# Designing a minibinder around a loop tryptophan

A tryptophan in a loop of the target offered a broad aromatic surface, with helices and acidic side chains nearby. That target was a DUF6869 domain-containing protein from Gammaproteobacteria, and its designed partner was a helical minibinder of 63 residues.

Target: MENNSYKIKTDELSKEWIEAYTNEESNDVDLHWAIEYVIELAYKSNYDELWKFIKHTYQQDILQKIISILAAGPMEDLLLKAGEQYIDDIKELARKYPKFNYLLGGVWQNYISADVWMRVLKARNEAW

Starting binder: MKKVEEFLSPETYEYIKSLNPEIGDHFLDFYNKFVNGEMDEEEVDAMYEKMKIAVRKAEKRAQ

Computed backbone of the complex, before any changes:
């Protein structure tokens, strides 16, 4: 898909996003371009790119804090905005990969539809 | 840790509960585990970040 004039590669985005949360205290985190970029993926309905970002990032060697942010931010955003579209792929990853299953443990329902939420609950082993 | 202790206050609880009762319940669970010594520093940091994200989302929705 043609982007809107500028597109960053998923691995570069993931690296910058992780570094932003790893290397900063709270005062600069909300202003970092990679963090804003990932937030905009959900708001602009770029769900395929958001999903690729999540799939790349959960596999990285990252702190528990970062996994929590990935769960509560991007993962919840995808489930809220496009859950029906991705829930089958999400369930398959959760079945195959313990690390992805663990990521789902950090997701809260918030405003996620009851249908999608029930499927998340069936897919994951436990909440944390 | 000082920031987390300031965050875990009755005033913050009442604010969060007013935005979304479900997030309020998560706050109480976090508070109870924290005061009972049931979380190590890494777990506390992780939950603190989740709470901040959840509150920000709830604030945007209340707009």
């Amino acid at each position: 898909m043609e982007n809107n004039s500028y597109k960053i590669k998923t691995d570069e985005l993931s690296k910058e996003w992780i570094e932003a949360y790893t290397n900063e205290e709270s005062n600069d985190v909300d202003l970092h371009w990679a963090i804003e970029y990932v937030i905009e993926l959900a708001y602009k309905s770029n769900y395929d790119e958001l999903w690729k970002f999540i799939k790349h990032t959960y596999q990285q060697d990252i702190l528990q804090k970062i996994i929590s942010i990935l769960a509560a931010g991007p993962m919840e955003d995808l489930l809220l905005k496009a859950g029906e579209q991705y829930i089958d792929d999400i369930k398959e990853l959760a079945r195959k990969y313990p690390k992805f299953n663990y990521l789902l443990g950090g997701v809260w329902q918030n405003y996620i539809s009851a249908d999608v939420w029930m499927r998340v609950l069936k897919a994951r082993n436990e909440a944390w | 840790m000082k920031k987390v202790e300031e965050f875990l206050s009755p005033e913050t609880y009442e604010y969060i509960k007013s935005l979304n009762p479900e997030i309020g319940d998560h706050f109480l669970d976090f508070y109870n585990k924290f005061v009972n010594g049931e979380m190590d520093e890494e777990e506390v940091d992780a939950m603190y970040e989740k709470m901040k994200i959840a509150v920000r989302k709830a604030e945007k929705r209340a707009q």

The tryptophan was target Trp108, and the binder's fourth helix supplied most of the starting interface. Every structure and binding change here was predicted by a computer model, not observed. Each step applied swaps to the working design, the best binder up to that point, and was compared with it.

## 1. Glu49→Ala + Lys50→Arg + Ala54→Ser

On the binder's fourth helix, Glu49 lay against target Lys65 and Ile69, and Ala54 against Trp108. Binder Lys50 met target Ala72, Gly106 and Trp108.

The variant was predicted to bind better and became the working design. Contacts largely persisted: Arg50 kept a hydrogen bond to the target's Gly106 backbone, though it lost one to Trp128. Arginine's flat tip may suit an aromatic neighbour, but no swap was isolated.

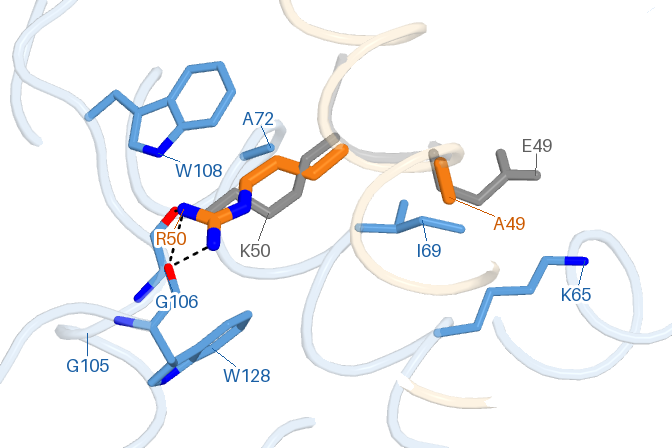
Lys50→Arg and Glu49→Ala near target Lys65, Ile69 and Trp108, with old side chains gray, new ones orange and target residues blue. In every panel, a dashed line is a polar contact in that particular model; the text goes by what most predictions agree on, which may be fewer bonds.

## 2. Lys3→Glu + His26→Lys + Arg61→Phe

Binder Lys3, in the first helix, had no lasting contact. His26, in the third, met target Trp108, and Arg61, in the fourth, met target Tyr111.

At a quick pass, the prediction was weaker binding, so we set these aside. Glu3 grazed target Ser26, Lys26 kept Trp108, and Phe61 reached Leu80 as well as Tyr111. These contacts did not explain the decline.

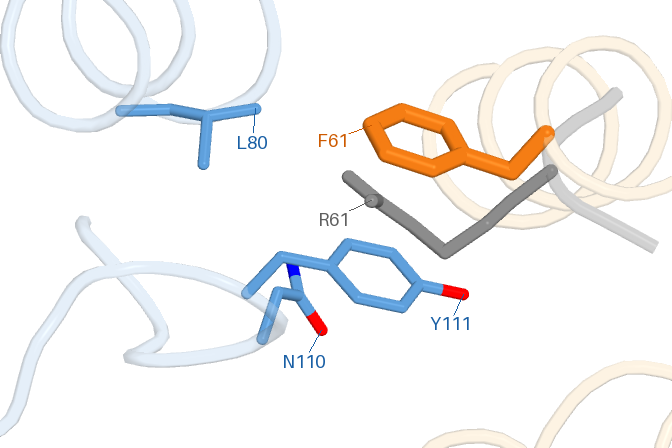
Arg61→Phe beside target Leu80 and Tyr111.

## 3. Met51→Gly + Arg61→Gln

Binder Met51 rested on target Trp108, and Arg61 on Tyr111.

For the complex, this pair was computed to be strongly affinity-reducing. No reliable placement emerged. Glycine removes a hydrophobic side chain and tends to loosen helices, a plausible cause, though Gln61 may have contributed.

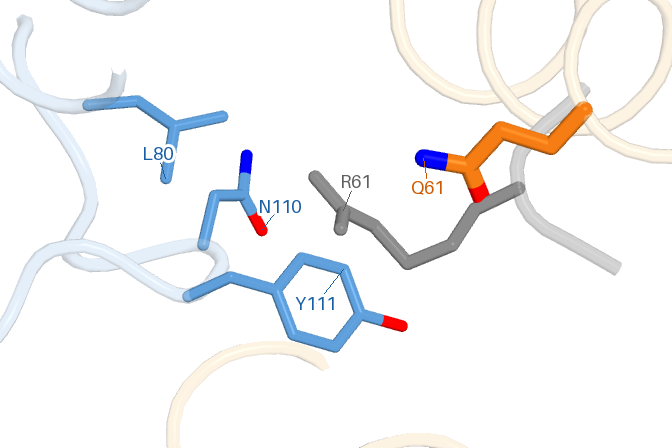
Arg61→Gln, laid onto the earlier pose, near target Leu80 and Tyr111.

## 4. Ser9→Thr + Glu22→Gln + Ile23→Leu + Arg50→Ala

Binder Ser9, in a loop, made no steady contact. Third-helix Glu22 and Ile23 skimmed the target's Trp108 loop, while Arg50 bonded to its Gly106 backbone.

The substitutions reduced predicted affinity. Gln22 hydrogen-bonded to target Gln109 and Leu23 settled against Trp108, but Ala50 lost target Ala72 and Gly106. Losing arginine's reach probably outweighed those gains.

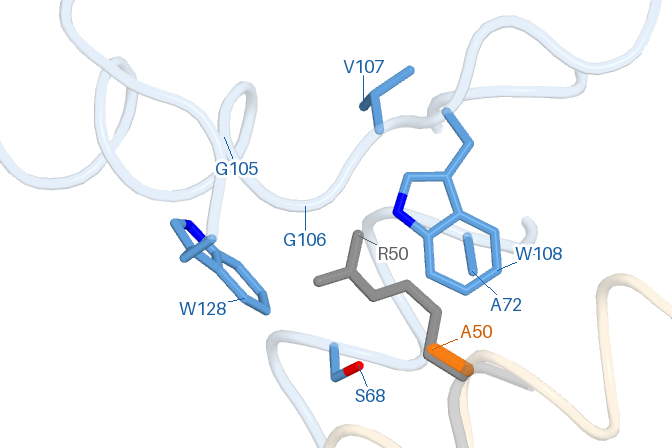
Arg50→Ala near target Ala72, Gly106 and Trp108.

## 5. Lys3→Glu + His26→Lys + Ile53→Val + Arg61→Phe

Here we had the swaps of step 2 plus one at binder Ile53, which lay against target Ile69 and Ala72.

The variant was modelled to bind better, and all four swaps entered the working design. Val53 kept target Ala72, and binder Arg50 gained target Ser68. Only valine separated this from step 2, so it earned the credit in this background, perhaps because a smaller side chain let the helices sit closer.

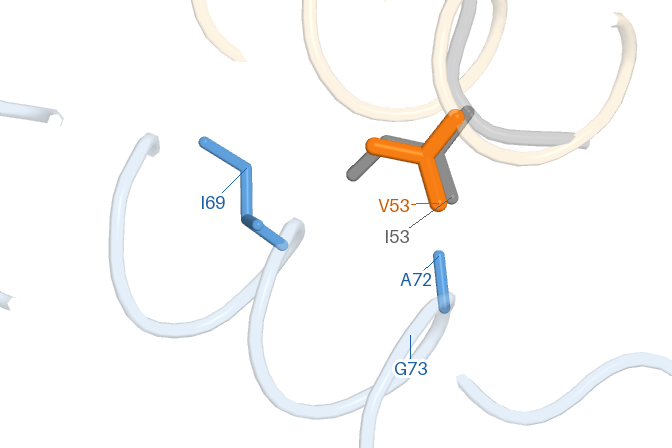
Ile53→Val facing target Ile69, Ala72 and Gly73.

## 6. Lys26→His + Ala49→Glu + Phe61→Arg

These swaps restored starting residues where the binder touched target Trp108, Lys65 with Ile69, and Tyr111, respectively.

On a quick computed pass, they seemed binding-neutral, and the working design stood. Those contacts survived, while binder Asn20 moved its hydrogen bond from target Tyr111 to Asn110. Either set apparently served, unless opposing effects cancelled.

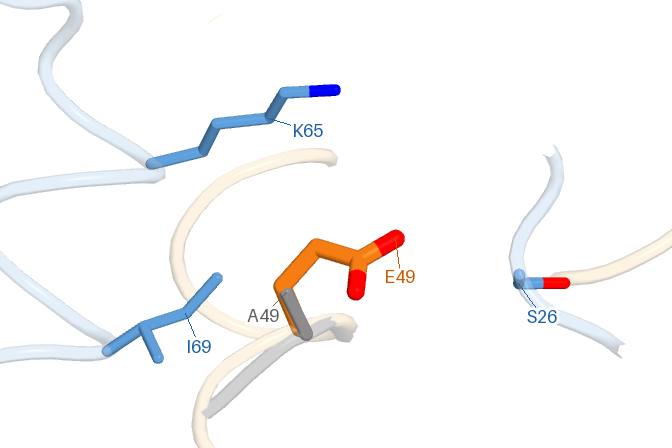
Ala49→Glu near target Lys65 and Ile69.

## 7. Glu22→Lys + Glu42→His

Binder Glu22 now hydrogen-bonded to the backbone of target Gln109 and Asn110, while fourth-helix Glu42 leaned on target Gln64.

In the modelled complex, the change was sharply affinity-reducing. Both new residues made only glancing contact, the binder shifted, and its fourth helix lost contacts with target Lys65 and Ser68. Glutamate can accept hydrogen bonds from backbone amides and lysine cannot, which may explain part of this.

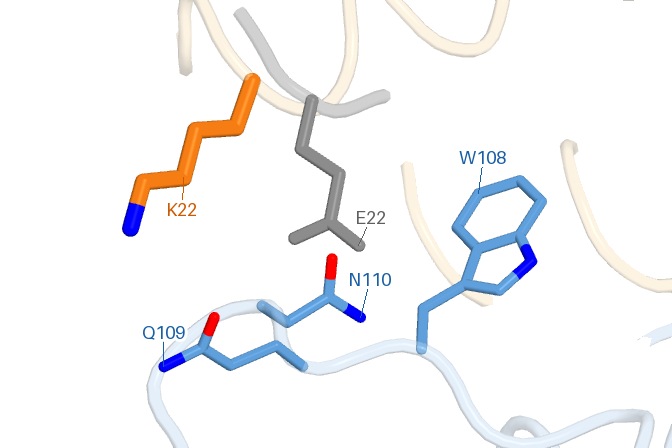
Glu22→Lys beside target Gln109 and Asn110.

## 8. Glu22→Arg + Ile23→Asn

Next to Glu22 and its backbone bonds, binder Ile23 nestled against target Trp108 and Asn110.

The substitutions lowered expected affinity. Arg22 bonded to the target's Asn110 backbone but not to Gln109, and Asn23 hardly reached the loop. Binder Asn20 gained contacts, but probably too little to offset the lost bond and hydrophobic cover.

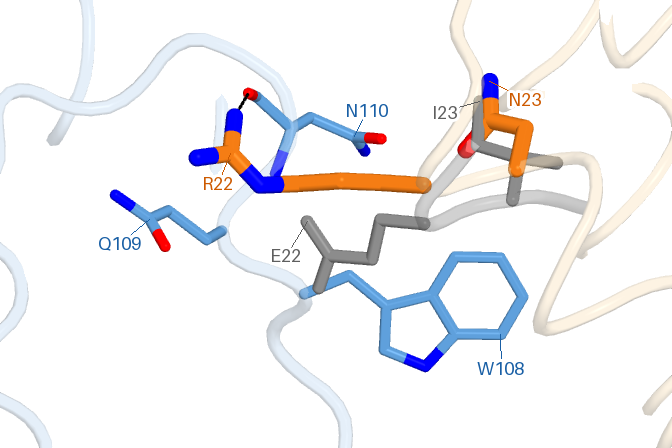
Glu22→Arg and Ile23→Asn at target Trp108, Gln109 and Asn110.

## 9. Asn20→Lys + Tyr48→Ser + Ala58→Thr

Asn20, in a binder loop, hydrogen-bonded to target Tyr111. On the fourth helix, Ala58 brushed that tyrosine and Tyr48 had no stable target contact.

The variant was predicted to bind far worse, with no trustworthy docking. Lysine may have been too long for asparagine's bond, or losing Tyr48 may have unsettled the binder's fold.

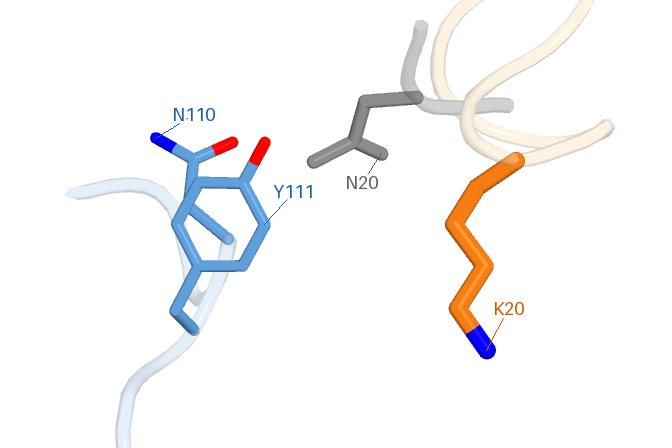
Asn20→Lys, laid onto the earlier pose, near target Asn110 and Tyr111.

## 10. Val55→Ile + Lys60→Arg

On the binder's fourth helix, Val55 made no lasting target contact, and Lys60 just reached target Tyr43.

A quick pass predicted that the pair helped binding, and both joined the working design. Arg60 grazed target Ile39, and binder Lys57 gained contact with target Tyr111. Ile55 still lacked a steady contact, so the benefit may have been indirect, through better seating of the helix.

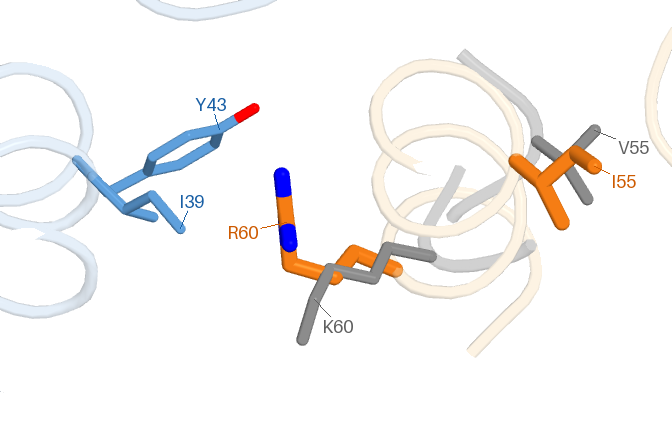
Lys60→Arg and Val55→Ile, with target Ile39 and Tyr43.

## 11. Lys26→His + Ala49→Glu + Phe61→Tyr

Binder Lys26 met target Trp108, Ala49 met Lys65 and Ile69, and Phe61 lay against Leu80 and Tyr111.

For the bound pair, the variant was computed to be affinity-reducing. His26 and Tyr61 kept their partners, but Glu49 lost target Lys65 and binder Lys57 lost target Tyr111. Given step 6, tyrosine's added hydroxyl was a suspect, although the background had also changed.

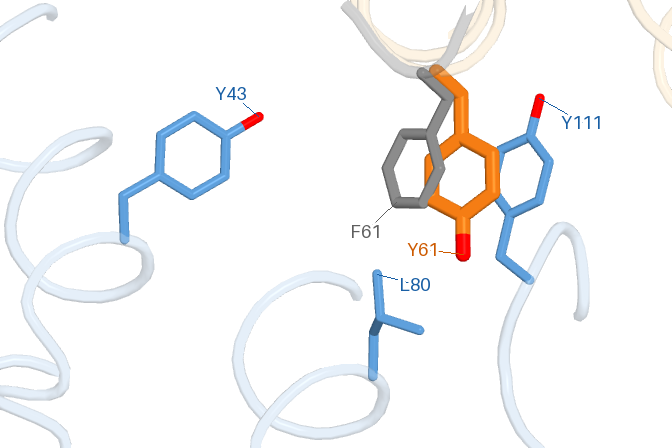
Phe61→Tyr near target Tyr43, Leu80 and Tyr111.

## 12. Glu3→Phe + Glu22→Leu + Met47→Ile + Lys57→Asn

Binder Glu3 skimmed target Ser26, Glu22 held the loop backbone, and Met47 touched Trp108. Binder Lys57 formed salt bridges with target Glu76 and Asp77.

The substitutions greatly reduced modelled affinity. Phe3 reached target Asn27, but Leu22 lost the backbone bonds and Ile47 left Trp108. Asn57 kept only a hydrogen bond to the target's Ala72 backbone. Short and neutral, it could not pair with the acids, likely one of several costs.

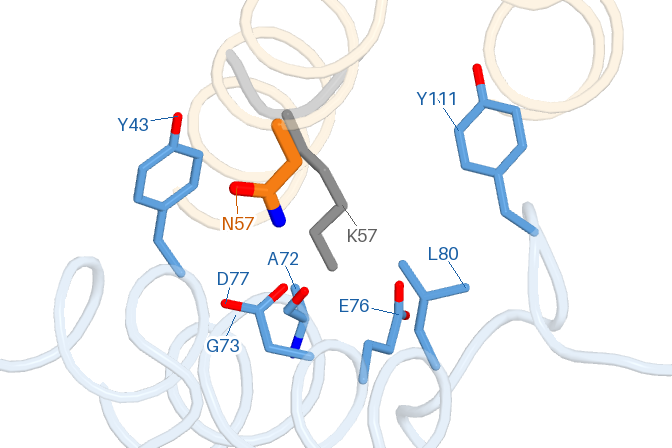
Lys57→Asn facing target Ala72, Glu76 and Asp77.

## 13. Glu42→Lys + Arg50→Leu + Lys52→Leu

Binder Glu42 touched target Gln64, and Lys52 brushed Ser26 and Asn27. Besides bonding to target Gly106, binder Arg50 now formed a salt bridge with Glu76.

The variant was expected to bind much worse, and its position was uncertain. Leucine at 50 could supply neither polar interaction, and Lys42 may have been repelled by target Lys65.

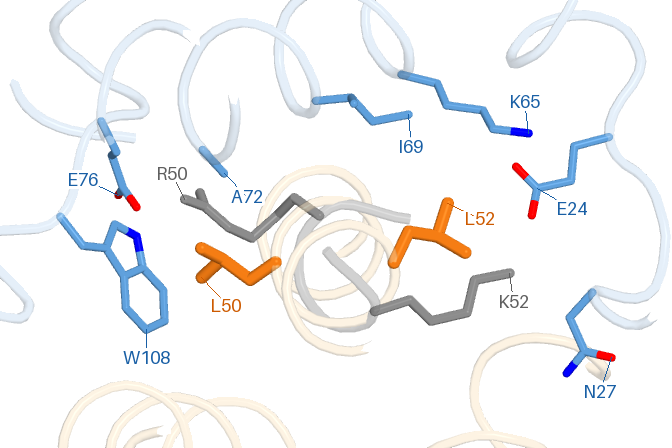
Arg50→Leu and Lys52→Leu, with target Asn27, Glu76 and Trp108.

## 14. Glu22→Asp + Arg50→Leu + Lys57→Glu

Binder Glu22 gripped the target's loop backbone, while Arg50 and Lys57 shared target Glu76.

A quick pass suggested severe harm to predicted binding, and the model found no dependable arrangement. Removing both positive charges and placing an acid opposite target Glu76 and Asp77 probably turned attraction into repulsion.

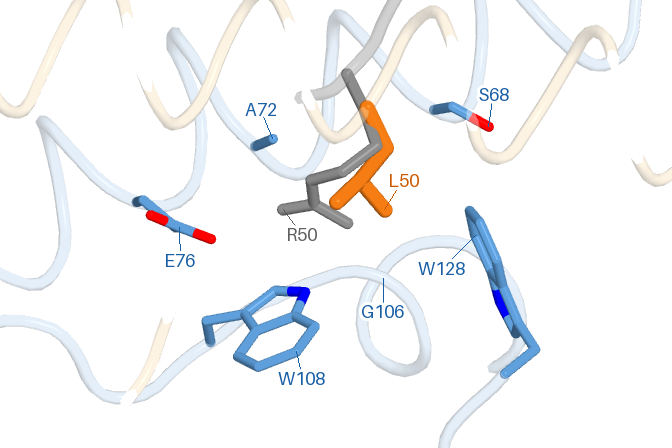
Arg50→Leu near target Glu76, Gly106 and Trp108.

## 15. Asn20→Asp + Glu22→Pro + Tyr48→Phe + Ala49→Leu

Binder Asn20 and Glu22 bonded to the target's Gln109–Tyr111 stretch. Tyr48 had no regular target partner, and Ala49 met target Lys65 and Ile69.

In the computed complex, this set was heavily affinity-reducing, leaving the binding mode unresolved. Proline could not reproduce glutamate's bonds, and Leu49 may have crowded the target helix, but blame could not be assigned.

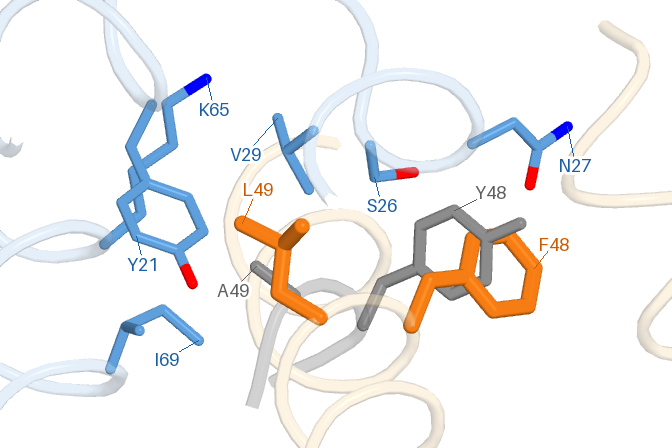
Ala49→Leu and Tyr48→Phe, with target Tyr21, Lys65 and Ile69.

## 16. Glu3→Ser + Ala49→Thr

Binder Glu3 lightly touched target Ser26, and Ala49 sat against Lys65 and Ile69.

The substitutions reduced predicted affinity. Ser3 lost contact, while Thr49 kept its partners. Binder Asp45 gained a salt bridge to target Lys65, but Glu42 and Ala46 left target Gln64, and Met47 left Trp108. Branched threonine may have nudged the helix.

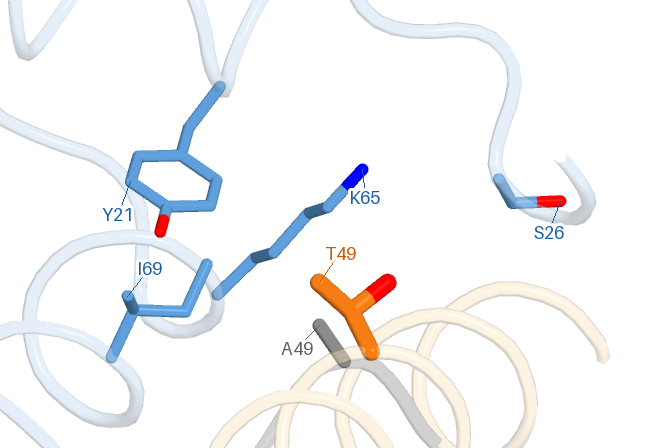
Ala49→Thr beside target Lys65 and Ile69.

## 17. Ile23→Leu + Lys26→His + Ala49→Glu + Arg60→Lys

Binder Ile23 and Lys26 bordered target Trp108, Ala49 met Lys65 and Ile69, and Arg60 skimmed Ile39.

The variant was modelled to bind far worse. Leu23 and Lys60 made firmer contact, with target Trp108 and Tyr43 respectively, yet binder Asn20 lost its bond to target Tyr111 and Arg50 lost Ser68. Those losses hardly explained so large a drop.

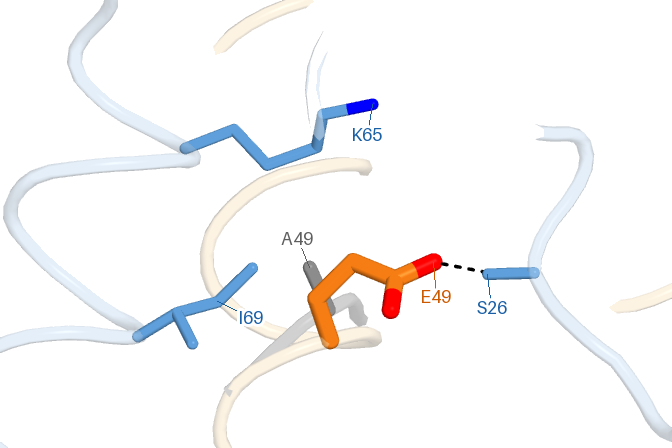
Ala49→Glu with target Ser26, Lys65 and Ile69.

## 18. Glu22→Tyr + Lys26→His

Binder Glu22 bonded to the backbone of target Gln109 and Asn110, and Lys26 rested on Trp108.

On a quick pass, predicted binding suffered badly. Tyr22 merely grazed target Asn110, binder Lys57 lost target Tyr111, and Phe61 lost Leu80. His26 kept Trp108 and had appeared in neutral step 6, so losing glutamate's bonds was the likelier cause.

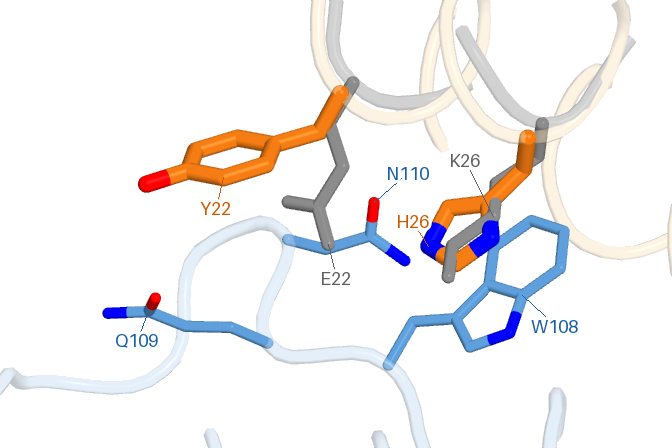
Glu22→Tyr and Lys26→His at target Trp108, Gln109 and Asn110.

## 19. Ala46→Val + Ala49→Thr + Lys57→Arg + Phe61→Leu

Binder Ala46 and Ala49 faced target Gln64, Lys65 and Ile69. Binder Lys57 paired with the target's acids and, like Phe61, touched Tyr111.

For the complex, the computed change was affinity-reducing. Arg57 kept the salt bridges, but it and Leu61 both left target Tyr111, and binder Asn20 lost its bond there. As in step 16, binder Glu42 and Met47 lost their partners, again hinting that Thr49 displaced the helix.

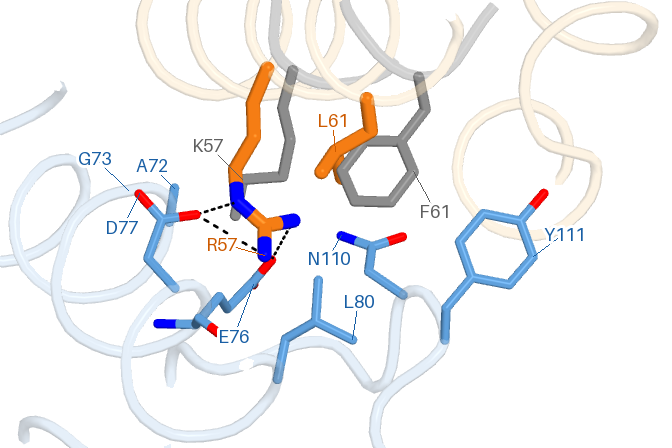
Lys57→Arg and Phe61→Leu near target Glu76, Asp77, Leu80 and Tyr111.

## What this target wants

The best design came from step 10 and carried the swaps of steps 1, 5 and 10. It was predicted to bind far better than the start, with a confidently modelled interface.

Final binder: MKEVEEFLSPETYEYIKSLNPEIGDKFLDFYNKFVNGEMDEEEVDAMYARMKVSIRKAERFAQ

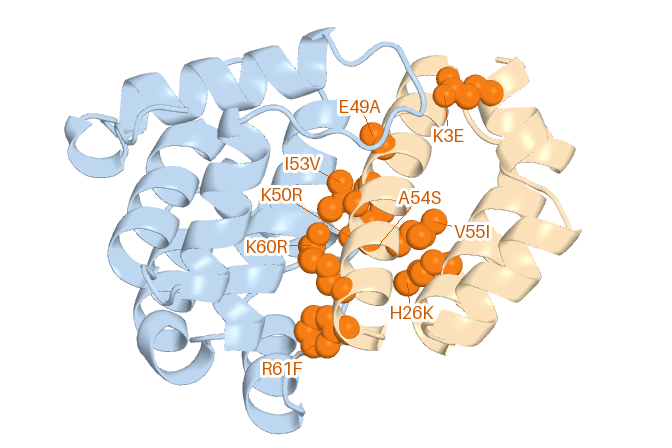
The final complex, with the target pale blue, the binder pale orange and side chains that differ from the start as orange spheres.

The predictions favored surrounding target Trp108 with binder Met47, Met51, Lys26, Arg50 and a small residue at 54. They favored long, positive side chains at binder 50 and 57, facing the acidic patch of target Glu76 and Asp77. Along the target's loop, they favored binder Glu22 for the Gln109 and Asn110 backbone, and Asn20 for Tyr111.

Against the target helix running from Gln64 to Ala72, the models preferred Glu42 followed by compact binder residues: Ala46, Ala49 and Val53. Binder Phe61 covered target Leu80 and Tyr111, although arginine served in one combination.

The predictions argued against replacing binder Glu22, removing the charge at 50 or 57, and putting glycine at 51 or threonine at 49. Because swaps came in groups, these were inferences, with only Val53 isolated by a direct comparison.